# Reading an antibody interface on a DUF4326 protein

The target was a DUF4326 domain-containing protein from Cyanophyceae, or possibly one domain of it. The binder was an antibody Fv, with heavy (HC) and light (LC) chains each numbered sequentially.

Target sequence: MNLQLMNGKVTGFVGKNKIYIGRENRRYQLAPSPLANPYVIGRDGNRTEIIAKYRLWLWHNIQHWQKTRELNPVIEELLNICERLSQGQSLIFTCWCSPKACHGEVLIRCVHWMMQQDFTS

Starting Fv: VH: EVQLVESGGVVVQPGGSLRLSCAASGFEFDDYLMSWVRQAPGKGLEWVSLIFGSGKDIYYADSVKGRFTISRDNSKNSLYLQMSSLRAEDTALYYCASLYFDVTLNTFKTNEVWGKGTTVTVSS VL: DIQMTQSPSSLSASVGDRVTITCQASQVLFFNLNWYQQKPGKAPKLLIYDATSSQTGVPSRFSGSGSGTDFTFTISSLQPEDIATYYCQQGFSYPPTFGPGTKVDIK

The two are predicted to dock like this:
Amino acid sequence: MNLQLMNGKVTGFVGKNKIYIGRENRRYQLAPSPLANPYVIGRDGNRTEIIAKYRLWLWHNIQHWQKTRELNPVIEELLNICERLSQGQSLIFTCWCSPKACHGEVLIRCVHWMMQQDFTS
Amino acid sequence: EVQLVESGGVVVQPGGSLRLSCAASGFEFDDYLMSWVRQAPGKGLEWVSLIFGSGKDIYYADSVKGRFTISRDNSKNSLYLQMSSLRAEDTALYYCASLYFDVTLNTFKTNEVWGKGTTVTVSS
Amino acid sequence: DIQMTQSPSSLSASVGDRVTITCQASQVLFFNLNWYQQKPGKAPKLLIYDATSSQTGVPSRFSGSGSGTDFTFTISSLQPEDIATYYCQQGFSYPPTFGPGTKVDIK
């Protein structure tokens, strides 16, 4: 599975195989990703805490979808990413924070887990 | 050396109230999630409550929701559990435990240090 | 809350025996299934985190496996100091919930 996390200021945020995972940024003309961390450092805790919250938020979305099969933008984006990886594409998540820890680490692990499950039917 | 010391457990009547305390030392208290875990006599472990470092994000087990309040005072390195409307099934040894979310491992780990616990007995 | 079950509730085995304990979750766990050891009169100790990873300093005879809703904890060669109650615990949802425990004794 070819999925990487890179800082968009280093590699560019946008491209054929790049998936922006951050919040809206008007200076860089970046629309908010459905996979952006809804928790803000300071307001919602320190860096470690908001990543922990993101993990549960992401899990809640997946769990809800597994129970109800109701799609939302989060699930649609995750399923699309899984499909592209299953087709052999190499993907790069682009964020603002690498090499500092961020929610992208959680996303990569989540996608790895989802690829091991049978979500394609 | 990391230490967690619980206190405040006593015998109390049903419907009563009690406040448990946990004094922490040897680590950066503000950086850790803190929890209460209880163990009824001869029974297994039950998570009771969890509070994040800032004190603003709080979670309870369904069995105690609405009756127990967790809080922390980071200036005193202290964790608290205010218990009210106590029931016989709340009788247990109450442990204070710290949790760390390791971003690299993407998992919660304890600090390998729990307190010895403080005993709450709810009896008429 | 996610409910956890364990089997068996207790067992007795001889020194050197392979011991297997199973754990089931009421919902699929994406990760963060942990195994704790609690010796009599002591606080619990984390042995296995994230289903398969050993905590630092944990002997190699302890291992975990499984995914989804079904998980297994194994002691490859039981030792006298392994007399304890073993708990699985999901660290995935708040509050993290424990299984009911499996008491392991020596014959």

The site was mostly helical, covering target residues from T48 to Q66 and from E105 to W113, with neighboring loops around N46 and A101. Residues without an HC or LC label belong to the target.

Every structure and binding outcome here was computed, and none was measured. Each mutant was made from, and compared with, the best design so far, called the baseline.

## 1. HC 56 and LC 31

Computed for K to F at HC position 56 with F to M at LC position 31: essentially unaltered binding. In CDR-H2, HC K56 had grazed R43, and the phenylalanine only brushed R43, D44 and K53. In CDR-L1, LC F31 had rested against R109, whereas methionine found no steady partner. Neither replacement was kept.

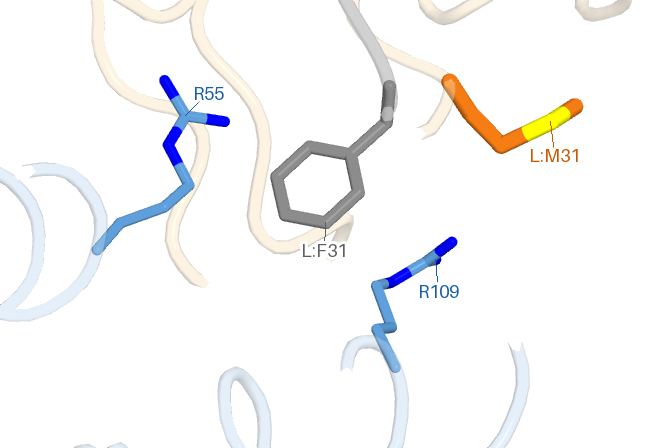
LC F to M at position 31 near R55 and R109, with the old side chain gray, the new one orange and target residues blue. Dashes in these pictures mark polar contacts in a single prediction; the text follows the consensus of the predictions, so the two can differ.

## 2. HC 31

This mutant carried D to G at HC position 31; predicted binding was preserved. The CDR-H1 aspartate had only skimmed N46, and glycine made no lasting contact. HC F108 also left A52, and LC N32 lost its hydrogen bond to R55, at no evident cost. The baseline stood.

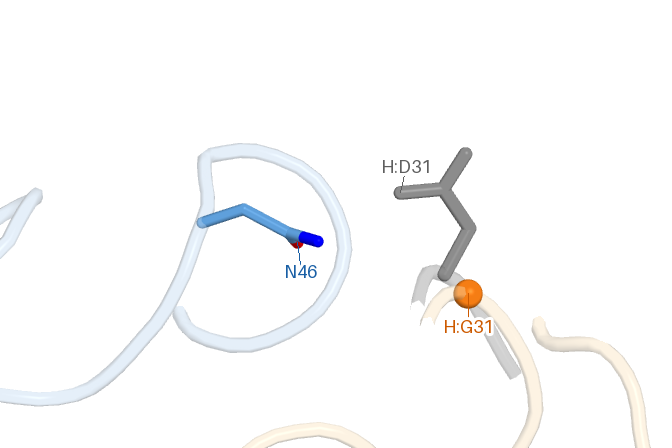
HC D to G at position 31, shown with N46.

## 3. HC 105

L to D at HC position 105 was evaluated for its effect on binding, and the prediction was unfavorable. This CDR-H3 leucine had made a backbone hydrogen bond to R109. The mutant gave no reliable pose, so contacts could not explain the loss, though the new charge may have disturbed the loop. Leucine stayed.

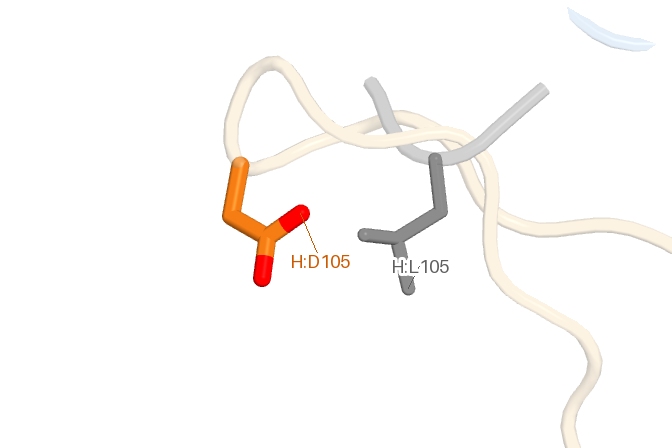
HC L to D at position 105, laid onto the earlier pose, with no target residue close enough to draw.

## 4. HC 31

Against the target, the mutant with D to N at HC position 31 was predicted to perform on par with the baseline. Asparagine brushed N46 as aspartate had, while HC N106 lost its backbone hydrogen bond to R109. Together with the glycine result, this suggested a peripheral position needing no charge. The baseline was unchanged.

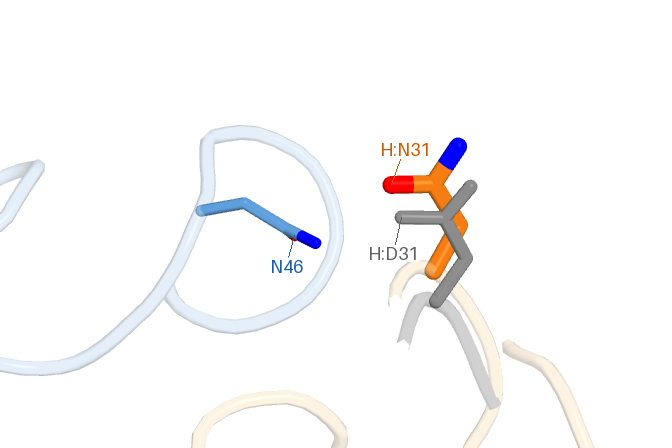
HC D to N at position 31, shown with N46.

## 5. HC 104, HC 107 and LC 31

With T to Y at HC position 104, T to H at HC position 107 and F to W at LC position 31, the modelled hold on the target was firmer than the baseline's.

In CDR-H3, HC Y104 lay against T48, where threonine had lacked a steady contact. HC T107 had merely grazed R109, but histidine rested on A101 and hydrogen-bonded to E105 and the P99 backbone. The larger ring of LC W31 kept R109 and added C110 and W113. The pose shifted, taking HC F101 off I51 and R55 and breaking the backbone bond from HC N106 to R109.

Longer reach plausibly helped, though no single replacement could be credited. All three entered the baseline.

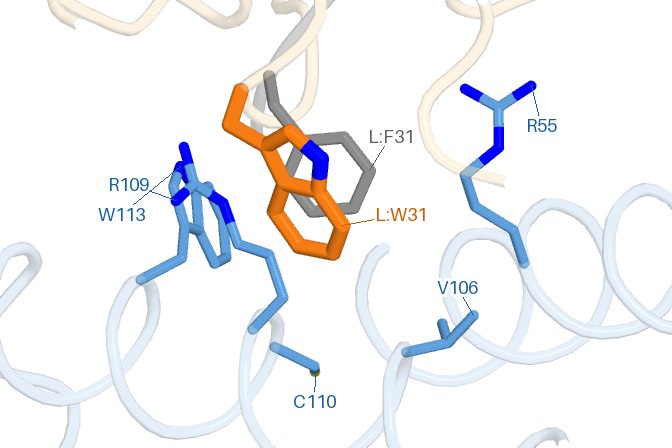
LC F to W at position 31, shown with R55, V106, R109, C110 and W113.

## 6. LC 29

Computed for L to V at LC position 29: weaker binding. Leucine had lightly touched W59 and W113, and the shorter valine engaged neither. LC V28 left W59, LC F30 left C110, and LC F92 lost a backbone hydrogen bond to R55, although it gained Q63 and HC H107 gained contacts with K100 and A101. Leucine may have supported the shape of CDR-L1, and it was retained.

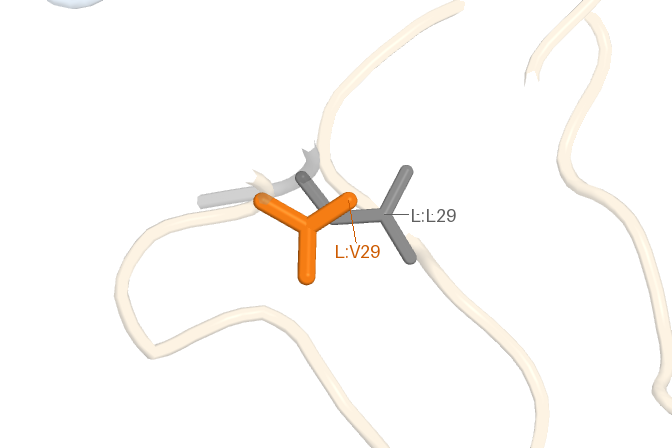
LC L to V at position 29, with no target residue close enough to draw.

## 7. HC 52 and LC 94

This mutant combined F to T at HC position 52 with Y to R at LC position 94; predicted binding was diminished. In CDR-H2, threonine kept the phenylalanine's contact with E49 and added a hydrogen bond to it. In CDR-L3, tyrosine had brushed A52 and R55, while arginine settled on nothing. Either lost ring, or a positive charge near R55, could have been responsible. Both replacements were dropped.

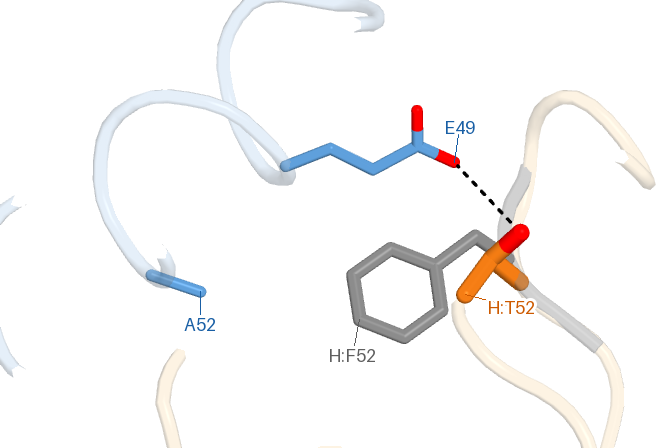
HC F to T at position 52, shown with E49 and A52.

## 8. LC 30

F to Y at LC position 30 was evaluated, and the predicted effect on binding was strongly unfavorable. The phenylalanine had nestled among R55, W59, I62, C110 and W113, and the mutant yielded no trustworthy pose. A buried hydroxyl needs both room and a hydrogen-bond partner, and this largely nonpolar patch probably failed to provide them. Phenylalanine stayed.

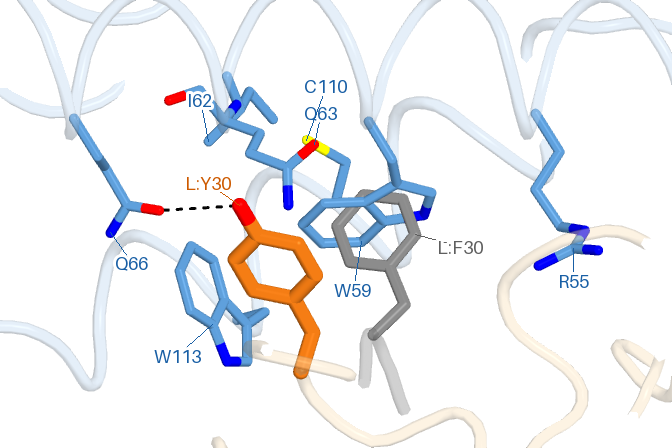
LC F to Y at position 30, shown with R55, W59, I62, Q63, Q66, C110 and W113.

## 9. HC 53 and LC 28

The mutant with G to L at HC position 53 and V to S at LC position 28 was predicted to perform far worse against the target than the baseline. Leucine leaned on E49 but lacked the glycine's backbone hydrogen bond to it. Valine had rested on W59, whereas serine only skimmed W59, W113 and Q117.

The pose moved: LC S93 met W59, but HC F52 left E49, and HC H107 lost A101 and E105. Crowding in CDR-H2 or lost nonpolar contact in CDR-L1 could have caused the decline. Neither replacement was kept.

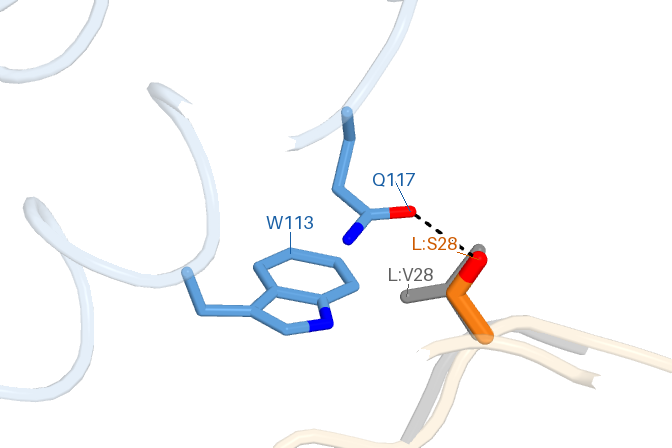
LC V to S at position 28, with the old binder laid onto the new pose, shown with W113 and Q117.

## 10. LC 32

Judged against the baseline, N to F at LC position 32 gave a firmer predicted hold. Asparagine had hydrogen-bonded to R55, while phenylalanine lay against both R55 and W59. Its CDR-L1 neighbors adjusted: LC F30 gained Q63 and Q66, LC W31 gained W59, both left C110, and LC V28 left W59.

Arginine's flat charged group and aliphatic stem can both accommodate a ring, so this packing probably outweighed the lost hydrogen bond. The mutant became the baseline.

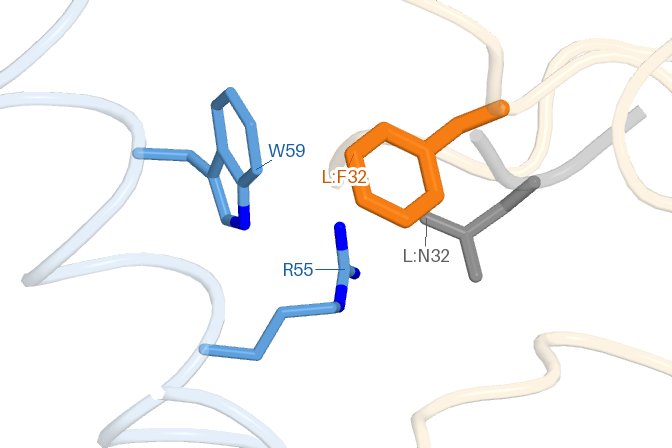
LC N to F at position 32, shown with R55 and W59.

## 11. HC 33

Computed for L to F at HC position 33: tighter binding. The CDR-H1 leucine had made no steady contact, but phenylalanine reached E49 and A52. HC F101 settled on T48 and I51, and HC K56 on G45, while HC D30 lost a backbone hydrogen bond to N46. The ring likely filled space left open by the small A52. It was carried forward.

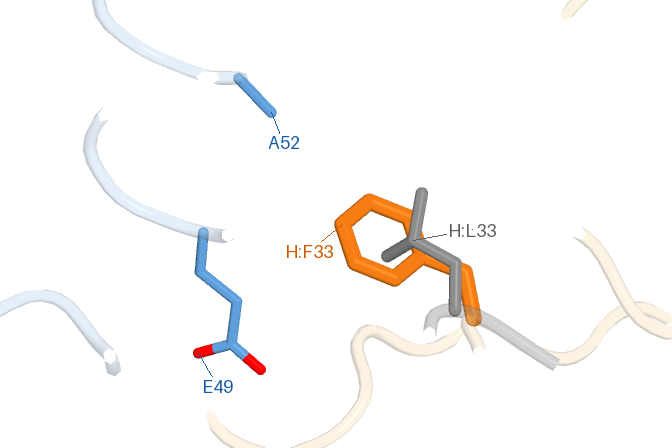
HC L to F at position 33, shown with E49 and A52.

## 12. HC 52

This mutant had F to L at HC position 52; modelled binding was diminished. Phenylalanine had spanned E49 and K53, while leucine kept only E49. HC K56 left G45 and LC F92 left L56, although LC G91 gained a backbone hydrogen bond to R55. This lone replacement suggested that the broad ring mattered beyond simple hydrophobicity, consistent with the earlier threonine mutant. Phenylalanine remained.

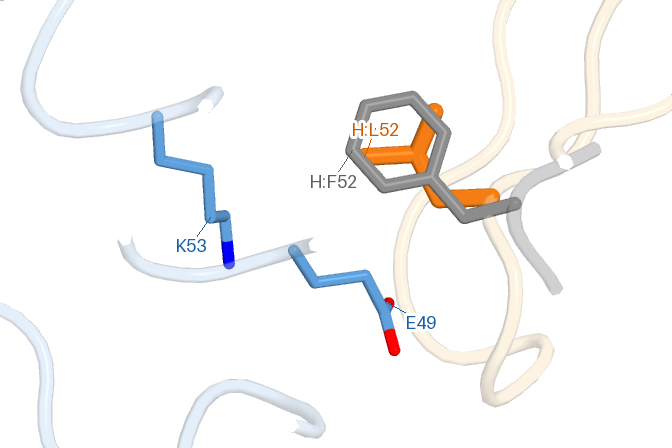
HC F to L at position 52, shown with E49 and K53.

## 13. HC 52, HC 106 and LC 32

F to N at HC position 52, N to L at HC position 106 and F to D at LC position 32 were evaluated together, and the binding prediction was strongly unfavorable.

HC N52 lost K53 and only grazed E49. HC L106 kept the asparagine's contacts with V106 and R109, added E105, and met R55 through a backbone hydrogen bond instead of packing. LC D32 traded the ring's packing on R55 and W59 for a salt bridge to R55. Elsewhere, LC V28 and LC W31 gained contacts, but HC S54 lost a hydrogen bond to E49 and HC Y104 left E105.

Removing rings that earlier mutants had favored was the likeliest cause, though no effect was isolated. The baseline stood.

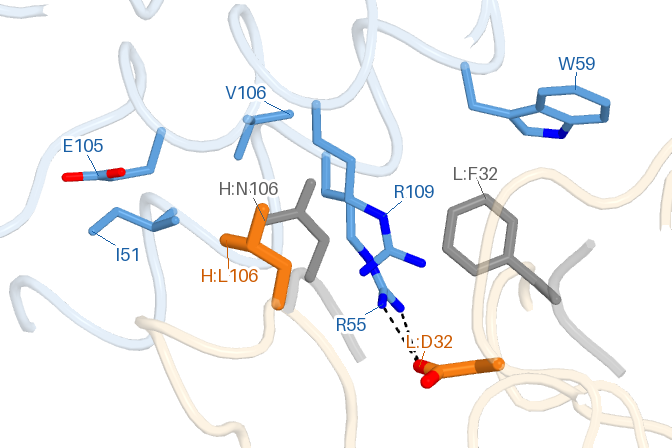
HC N to L at position 106 and LC F to D at position 32, shown with I51, R55, W59, E105, V106 and R109.

## 14. HC 32 and HC 54

Against the target, the mutant with Y to R at HC position 32 and S to T at HC position 54 was predicted to outperform the baseline. Neither residue at HC position 32 made steady contact. In CDR-H2, threonine kept serine's backbone and side-chain hydrogen bonds to E49 and added packing on N46 and E49.

HC D102 formed a salt bridge with R55, HC F33 gained T48, and HC V103 gained A52, while HC F101 left T48 and I51 and HC K56 left G45. Threonine's methyl group may have helped, but an indirect contribution from the arginine could not be excluded. Both were kept.

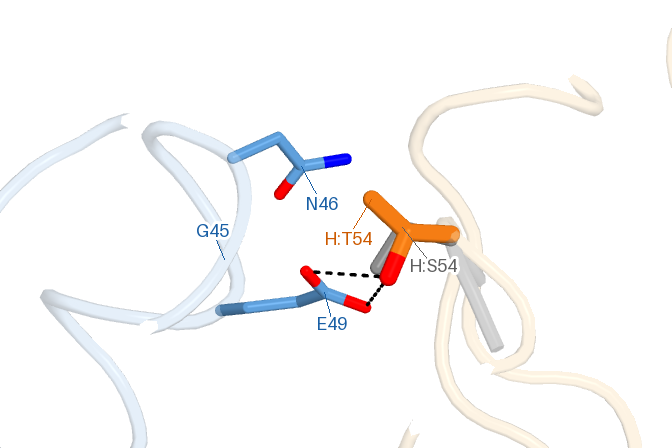
HC S to T at position 54, shown with G45, N46 and E49.

## The resulting design

Mutant 14 was the best overall, with a confidently modelled interface and far better predicted binding than the start. It carried HC R32, F33, T54, Y104 and H107, and LC W31 and F32.

Final Fv: VH: EVQLVESGGVVVQPGGSLRLSCAASGFEFDDRFMSWVRQAPGKGLEWVSLIFGTGKDIYYADSVKGRFTISRDNSKNSLYLQMSSLRAEDTALYYCASLYFDVYLNHFKTNEVWGKGTTVTVSS VL: DIQMTQSPSSLSASVGDRVTITCQASQVLFWFLNWYQQKPGKAPKLLIYDATSSQTGVPSRFSGSGSGTDFTFTISSLQPEDIATYYCQQGFSYPPTFGPGTKVDIK

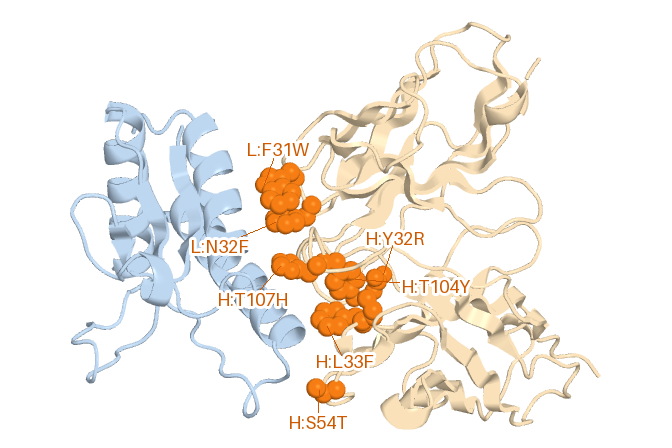
The final complex, with the target pale blue, the binder pale orange and side chains that differ from the start as orange spheres.

## What the target wanted from a binder

Around R55, W59 and W113, the predictions favored an aromatic cluster of LC F30, W31 and F32, with LC F92 and Y94 alongside on L56. Around E49 and A52, they favored phenylalanine at HC positions 33 and 52. The best design also hydrogen-bonded to E49 through HC G53 and T54, and reached T48 with HC Y104 and E105 with HC H107. Its salt bridges paired HC D57 with K53, HC D102 with R55, and LC D50 with R109.

The predictions argued against a hydroxyl on the ring at LC position 30, a smaller residue at HC position 52, valine at LC position 29 and aspartate at HC position 105. Bulk at HC position 53, serine at LC position 28, aspartate at LC position 32 and arginine at LC position 94 were suspect, but appeared only in combinations. Overall, the models favored well-fitted rings, and a new hydrogen bond or salt bridge did not rescue mutants that gave them up.